# Side-chain changes in a minibinder against a Tahibacter antitoxin

The target, an MbcA/ParS/Xre antitoxin family protein from Tahibacter, presents a site where aliphatic and aromatic side chains lie among glutamates, amides and loop backbone. The chemical problem is to cover the nonpolar surface while leaving the polar groups with partners or access to water.

Target sequence: MSAPPHQSNSAVLADLARQARTARGELQAAQEAFARRALTLYESLRIIDDSLVQLATHVLGNSVIASTWLCSRNHHLSQRTPLEVLMVGDREAVVNELMRLEHGVY

Starting binder, a minibinder of 71 residues: MSEAEREAADELARLAERYLRGDPSAIDEAAEYARAQGLSPDEVARIGVEQGPLSPEFLFFVIRRLRRLRQ

Computed backbone of the complex, before any changes:
Amino acid sequence: MSAPPHQSNSAVLADLARQARTARGELQAAQEAFARRALTLYESLRIIDDSLVQLATHVLGNSVIASTWLCSRNHHLSQRTPLEVLMVGDREAVVNELMRLEHGVY
Amino acid sequence: MSEAEREAADELARLAERYLRGDPSAIDEAAEYARAQGLSPDEVARIGVEQGPLSPEFLFFVIRRLRRLRQ
Repeated sequence: MSAPPHQSNSAVLADLARQARTARGELQAAQEAFARRALTLYESLRIIDDSLVQLATHVLGNSVIASTWLCSRNHHLSQRTPLEVLMVGDREAVVNELMRLEHGVY
Repeated sequence: MSEAEREAADELARLAERYLRGDPSAIDEAAEYARAQGLSPDEVARIGVEQGPLSPEFLFFVIRRLRRLRQ
């Protein structure tokens, strides 16, 4: 055991674990902030395109999941987010994806 | 976050990865796991969004199946 004179390997590992817990807390806080931001963006989208927001909420079951879906990369959309697809004008692709989900196509 | 919620997040993440690799049976397993743990659909949504976020498509299918299992 080669710990510093006033610190054991156990004490060093405890400190590293504490630092890791702090880092995980920061990550969780960032994820919660992302979810809140997605909801805010979703409400803004409702003003612009209420019928799409109504469809997404209906298909996905709640606004938390629907807003997160809008802002998350989607492998059926070539790793673009549905919001990015809307921004380039391809609303039909987003609607088709929602219809795929509604019909239970994986 | 409680230990139980951390364990649930880890298991749902593992199953989400299986789903994304093309194994839809992960949905059934996740829904049964959630039912066995007594998790509500809202709790699954919260855990899945806060811990990752997990694929919203995966969460949608899991929650839909969980609702059916609880009827």

All structures and binding effects described here are computed, not measured. Each design makes one change to the baseline, the best binder so far, and is compared with it.

## R64L

R64L is inferior by the score. Arg64, in binder helix 4, only grazes target Leu101, Glu102 and Gly104, yet leucine leaves the complex without a reliable model. A long, positive side chain may suit this partly acidic edge, though such faint contacts do not establish the cause.

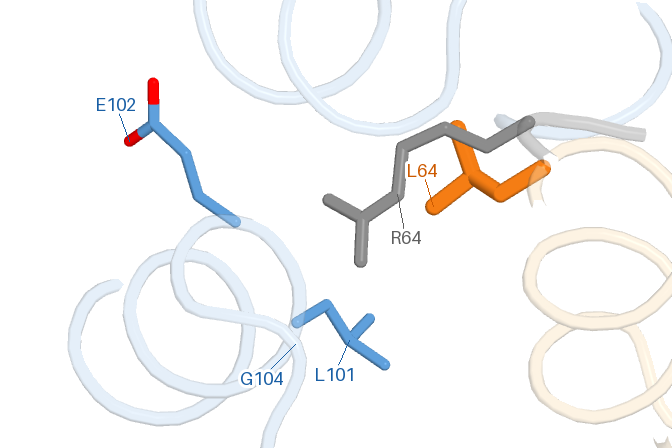
R64L near target Leu101, Glu102 and Gly104, with the old side chain in gray, the new one in orange and target residues in blue. Throughout, dashed lines are the polar contacts of just the one model drawn; some don't hold up in repeat predictions, and the text doesn't count them.

## P56R

The P56R design is also inferior. Pro56, in binder helix 4, rests against target Thr68, Trp69 and Ser72, whereas the arginine variant cannot be placed with confidence. A compact ring probably fits this surface better than a long, charged chain.

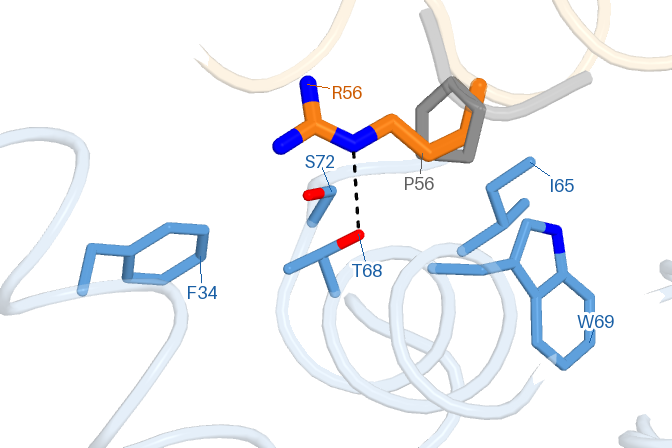
P56R with target Phe34, Ile65, Thr68, Trp69 and Ser72.

## I27Y

By the score, I27Y is inferior to the baseline. Ile27, in binder helix 2, lies against target Tyr106, and with tyrosine in its place the binding arrangement becomes uncertain. The larger ring and its hydroxyl may be hard to accommodate there.

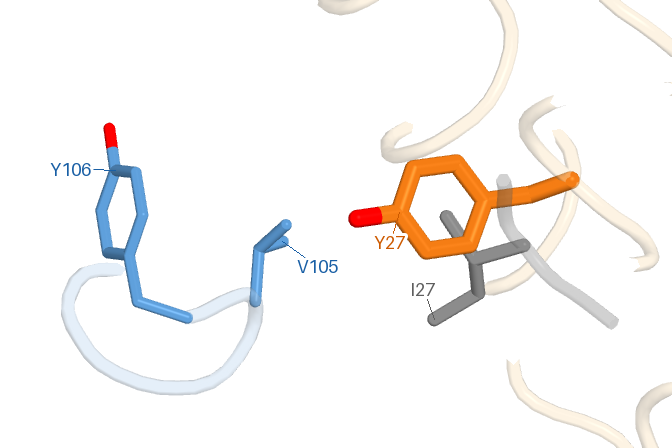
I27Y beside target Val105 and Tyr106.

## E57H

E57H gives an inferior design. Glu57, in binder helix 4, forms a salt bridge with target Arg100 and touches Leu101, but also sits near the like charge of Glu97. Histidine yields no dependable model of the complex. It plausibly gives up the ion pair without supplying a good nonpolar partner for the leucine.

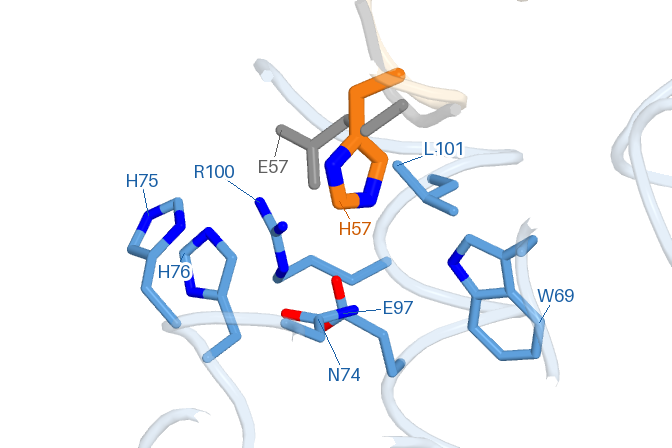
E57H among target Trp69, Asn74, His75, His76, Glu97, Arg100 and Leu101.

## P56L

With P56L, the design is inferior by the score. Binder Pro56 contacts target Thr68, Trp69 and Ser72, but no clear placement emerges with leucine. Since leucine is uncharged, this result and that of arginine together suggest a need for proline's small size or rigid backbone.

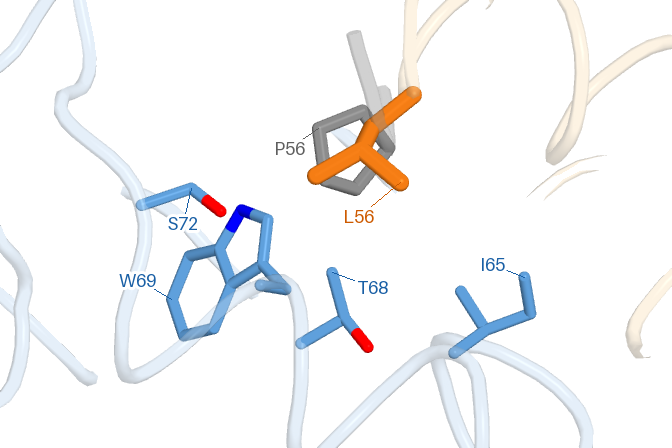
P56L with target Ile65, Thr68, Trp69 and Ser72.

## F60A

F60A is far superior by the score and becomes the baseline. Phe60, in binder helix 4, contacts target Leu60 and Leu101, while alanine keeps only Leu60. Binder Arg64 gains a hydrogen bond to the backbone of target Val59. Meanwhile, binder Tyr19, Pro56 and Phe61 lose contact with target Tyr106, Ser72 and Gly104, respectively.

The phenyl ring may have been too bulky for the helix to seat well. Here, giving up nonpolar contacts accompanies a better predicted fit.

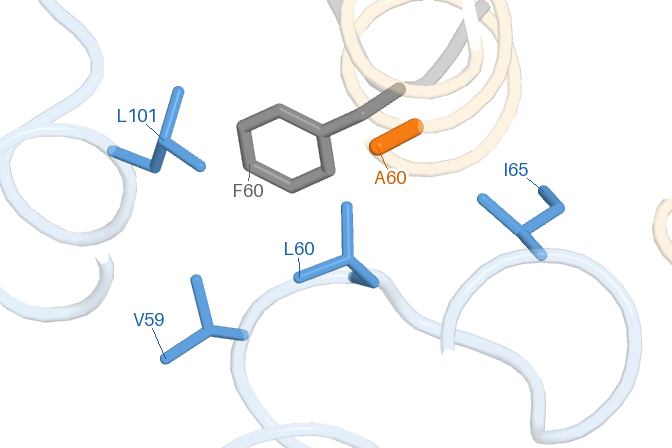
F60A facing target Val59, Leu60, Ile65 and Leu101.

## P56W

P56W is far inferior to the new baseline. Like proline, the tryptophan contacts target Thr68 and Trp69, and binder Arg67 now reaches target Gly61. However, two hydrogen bonds disappear: binder Gly52 backbone to target Gln31, and binder Arg64 to the target Val59 backbone. The large indole probably displaces the binder, consistent with all three larger replacements faring worse than proline.

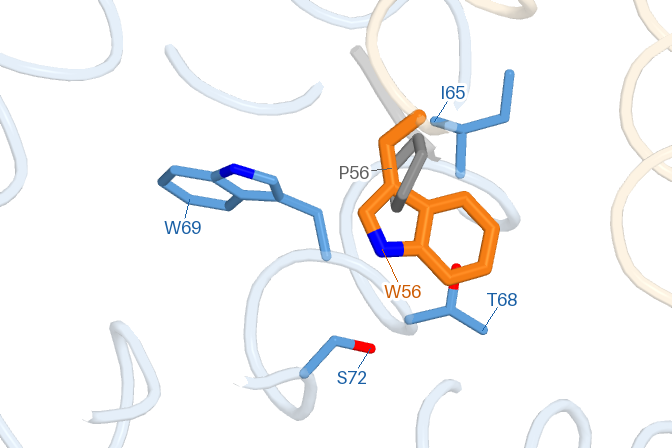
P56W with target Ile65, Thr68, Trp69 and Ser72.

## E57I

The E57I design is superior by the score and is carried forward. In this baseline, binder Glu57 no longer has its salt bridge with target Arg100, but still lies near Glu97 and against Leu101. Isoleucine retains the leucine contact and removes the charge repulsion.

Histidine also removed the negative charge yet was inferior, so aliphatic character may matter too. The comparison is imperfect because histidine was tested before F60A.

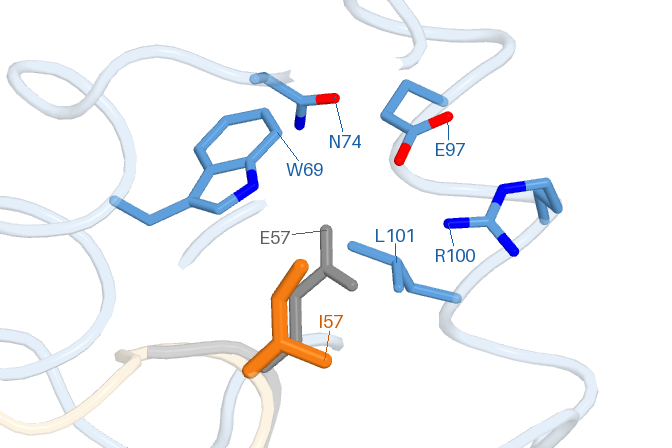
E57I among target Trp69, Asn74, Glu97, Arg100 and Leu101.

## I63K

By the score, I63K is far inferior. Ile63, in binder helix 4, covers target Gly61 and Ile65, and the lysine variant has no trustworthy modelled position on the target. Placing a charge against this nonpolar patch would likely cost hydration without providing a counterion.

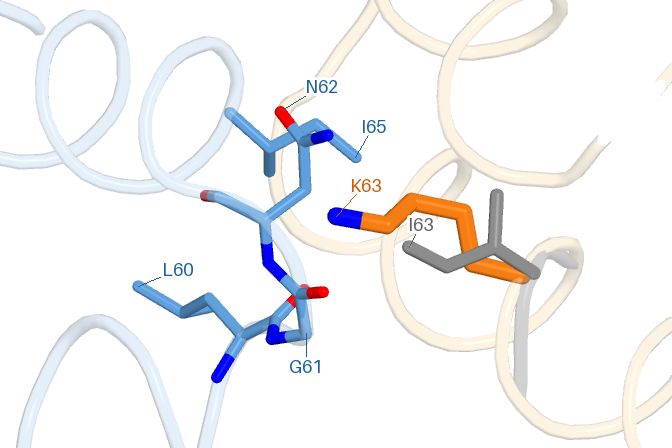
I63K, laid onto the earlier design's pose, near target Leu60, Gly61, Asn62 and Ile65.

## P53G

P53G yields a superior design, which becomes the baseline. Pro53, in the binder loop between helices 3 and 4, presses on target Gln31, which glycine only brushes. Binder Gln51 gains a hydrogen bond to target Gln28, and binder Glu50 loses its contact with the like-charged target Glu32. The hydrogen bond from the binder Gly52 backbone to target Gln31 is also lost. Glycine's flexibility may let the neighboring residues find a better polar arrangement.

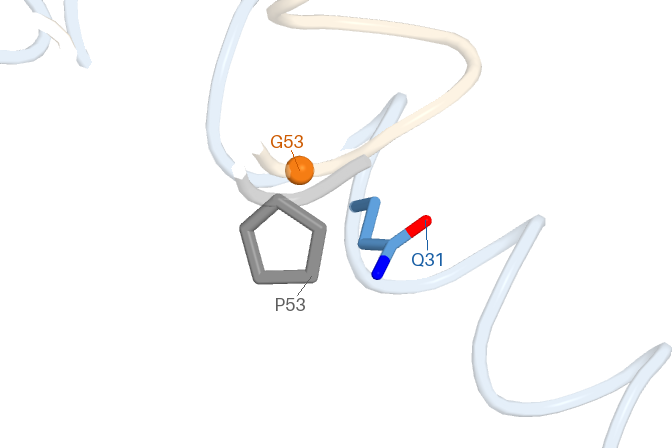
P53G beside target Gln31.

## G52A

G52A is equivalent to the baseline by the score and is not retained. At the end of binder helix 3, glycine and alanine both make only marginal contact with target Gln31. The added methyl group appears to be tolerated without contributing.

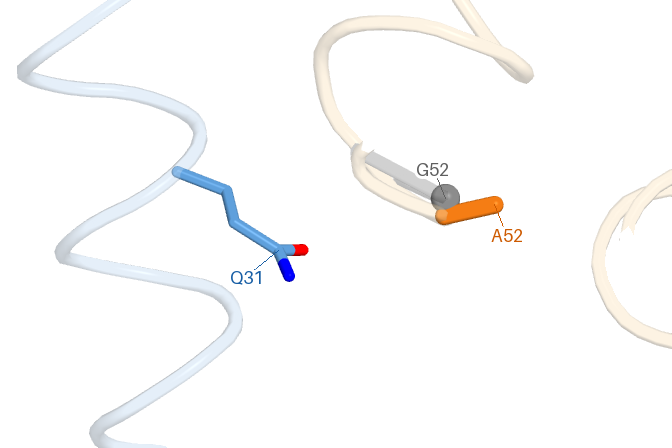
G52A beside target Gln31.

## A36R

The score is essentially unchanged by A36R, so the baseline stands. Neither alanine nor arginine at this position in binder helix 2 makes lasting contact with the target, which probably explains the indifference to size and charge.

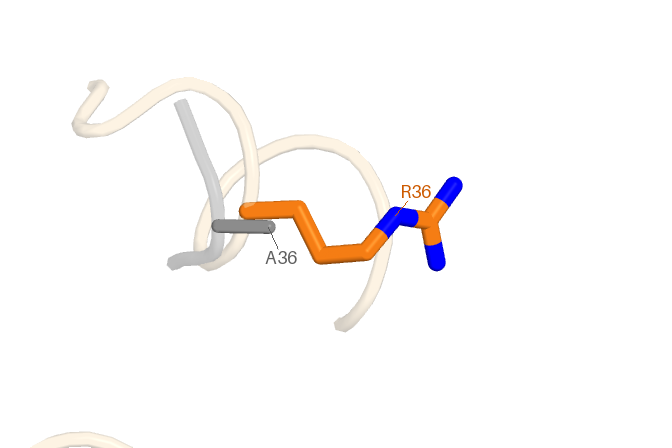
A36R, with no target residue close enough to be drawn.

## S55P

S55P is comparable to the baseline and is not adopted. Binder Ser55 lies in the loop just before helix 4, and neither it nor proline engages the target consistently. Restricting the backbone here brings no evident predicted benefit.

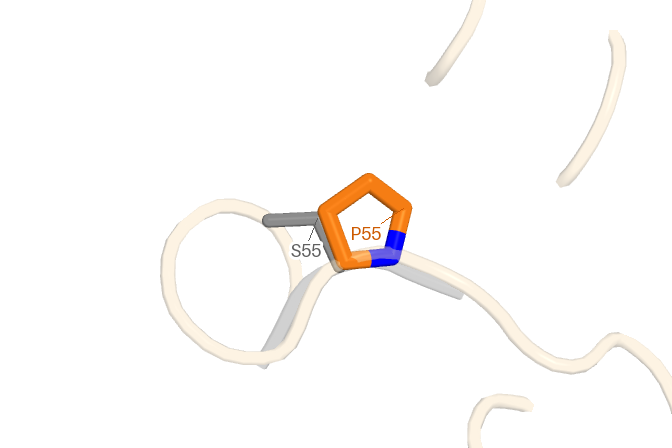
S55P, with no target residue near enough to appear.

## I63V

With I63V, the design is about equal by the score, and isoleucine stays. In binder helix 4, valine keeps the contact with target Ile65 but no longer reaches Gly61, and binder Val49 loses contact with target Thr68. Taken with the lysine result, this suggests that nonpolar character matters more than exact length.

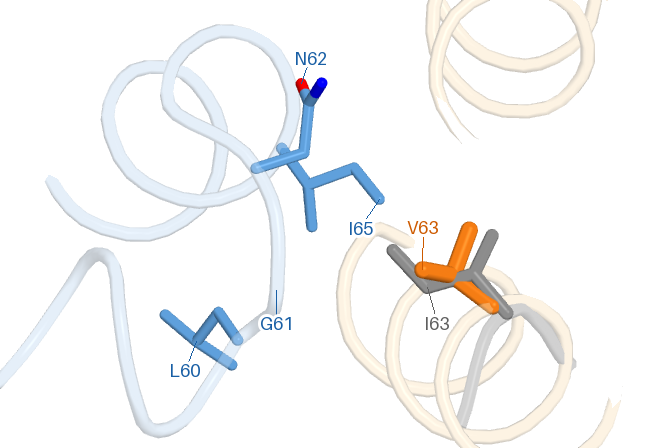
I63V near target Leu60, Gly61, Asn62 and Ile65.

## R65Q

R65Q is on a par with the baseline and is not carried forward. Arg65, in binder helix 4, scarcely meets target Tyr106, whereas glutamine forms a hydrogen bond to it. The new bond may do little more than replace one with water.

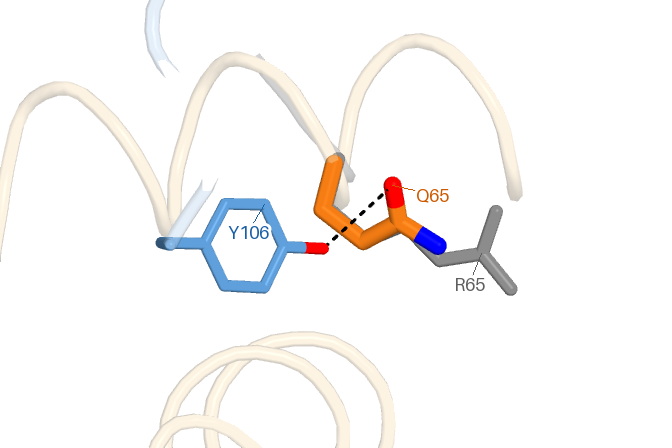
R65Q beside target Tyr106.

## G53E

G53E is inferior by the score. Like glycine, glutamate in this binder loop only skims target Gln31. Binder Val49 gains contact with target Ala35, but binder Gln51 loses hydrogen bonds to target Gln28 and Glu32, and binder Glu50 returns against the like-charged Glu32. The change seems to undo the arrangement that glycine permits.

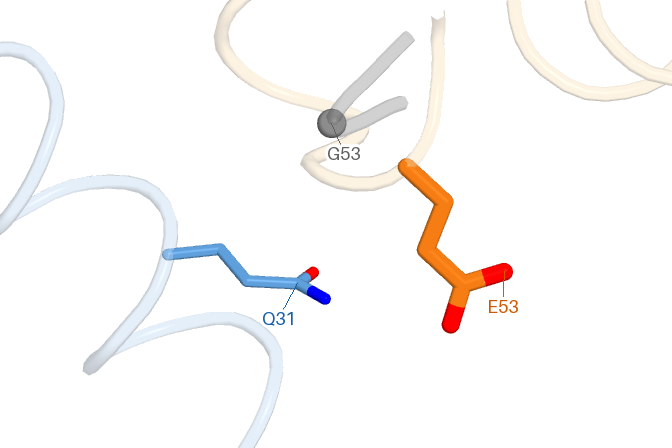
G53E beside target Gln31.

## G53L

The G53L design is far inferior. Leucine makes no more contact with target Gln31 than glycine does. Binder Gln51 again loses its hydrogen bonds to target Gln28 and Glu32, binder Glu50 approaches Glu32, and binder Val49 parts from target Thr68. Proline, glutamate and leucine all fare worse than glycine, which points to backbone freedom or lack of bulk as the likely requirement.

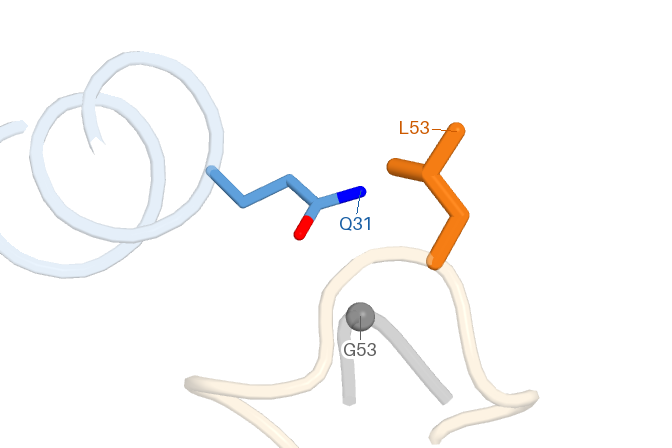
G53L beside target Gln31.

## The resulting binder

The best design overall carries P53G/E57I/F60A. It is far superior to the starting binder by the score, and its interface is predicted with confidence.

Final sequence: MSEAEREAADELARLAERYLRGDPSAIDEAAEYARAQGLSPDEVARIGVEQGGLSPIFLAFVIRRLRRLRQ

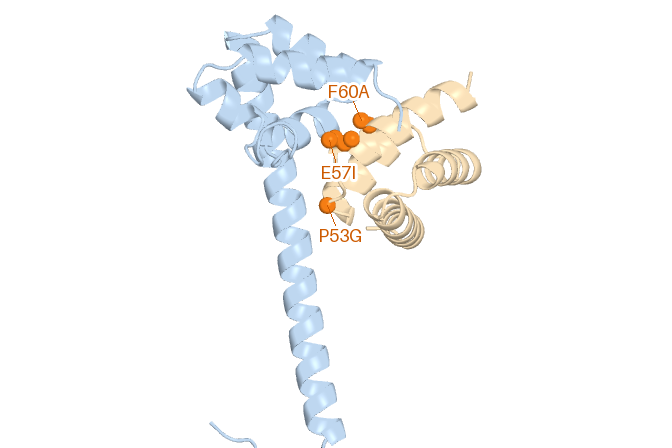
The whole final complex, with the target in pale blue, the binder in pale orange and the side chains that differ from the start as orange spheres.

## What the predictions favor at this site

The modelled interface centers on binder helix 4, where the predictions favor compact nonpolar residues. Binder Pro56 meets target Thr68 and Trp69, Ile57 meets Trp69 and Leu101, and Ala60 meets Leu60. Binder position 63 accepts isoleucine or valine against target Ile65, which binder Ala45, Val49 and Leu59 also cover. Binder Pro24, Ile27 and Phe61 surround target Tyr106.

Polar contacts border this core. The predictions favor arginine over leucine at binder position 64, where it finally hydrogen-bonds to the backbone of target Val59 and Leu101. They favor glycine at binder position 53, which appears to let Gln51 reach target Gln28 and Glu32. Binder Asp28, Asp42 and Arg67 hydrogen-bond to target Tyr106, Asn62 and the Gly61 backbone, respectively, although their individual value is untested.

The predictions argue against added bulk at binder positions 27, 53 and 56, phenylalanine at 60, lysine at 63, and glutamate or histidine at 57. They also suggest keeping binder Glu50 away from target Glu32. Overall, they favor side chains sized to the available space and matched to its polarity, even when that means giving up a contact.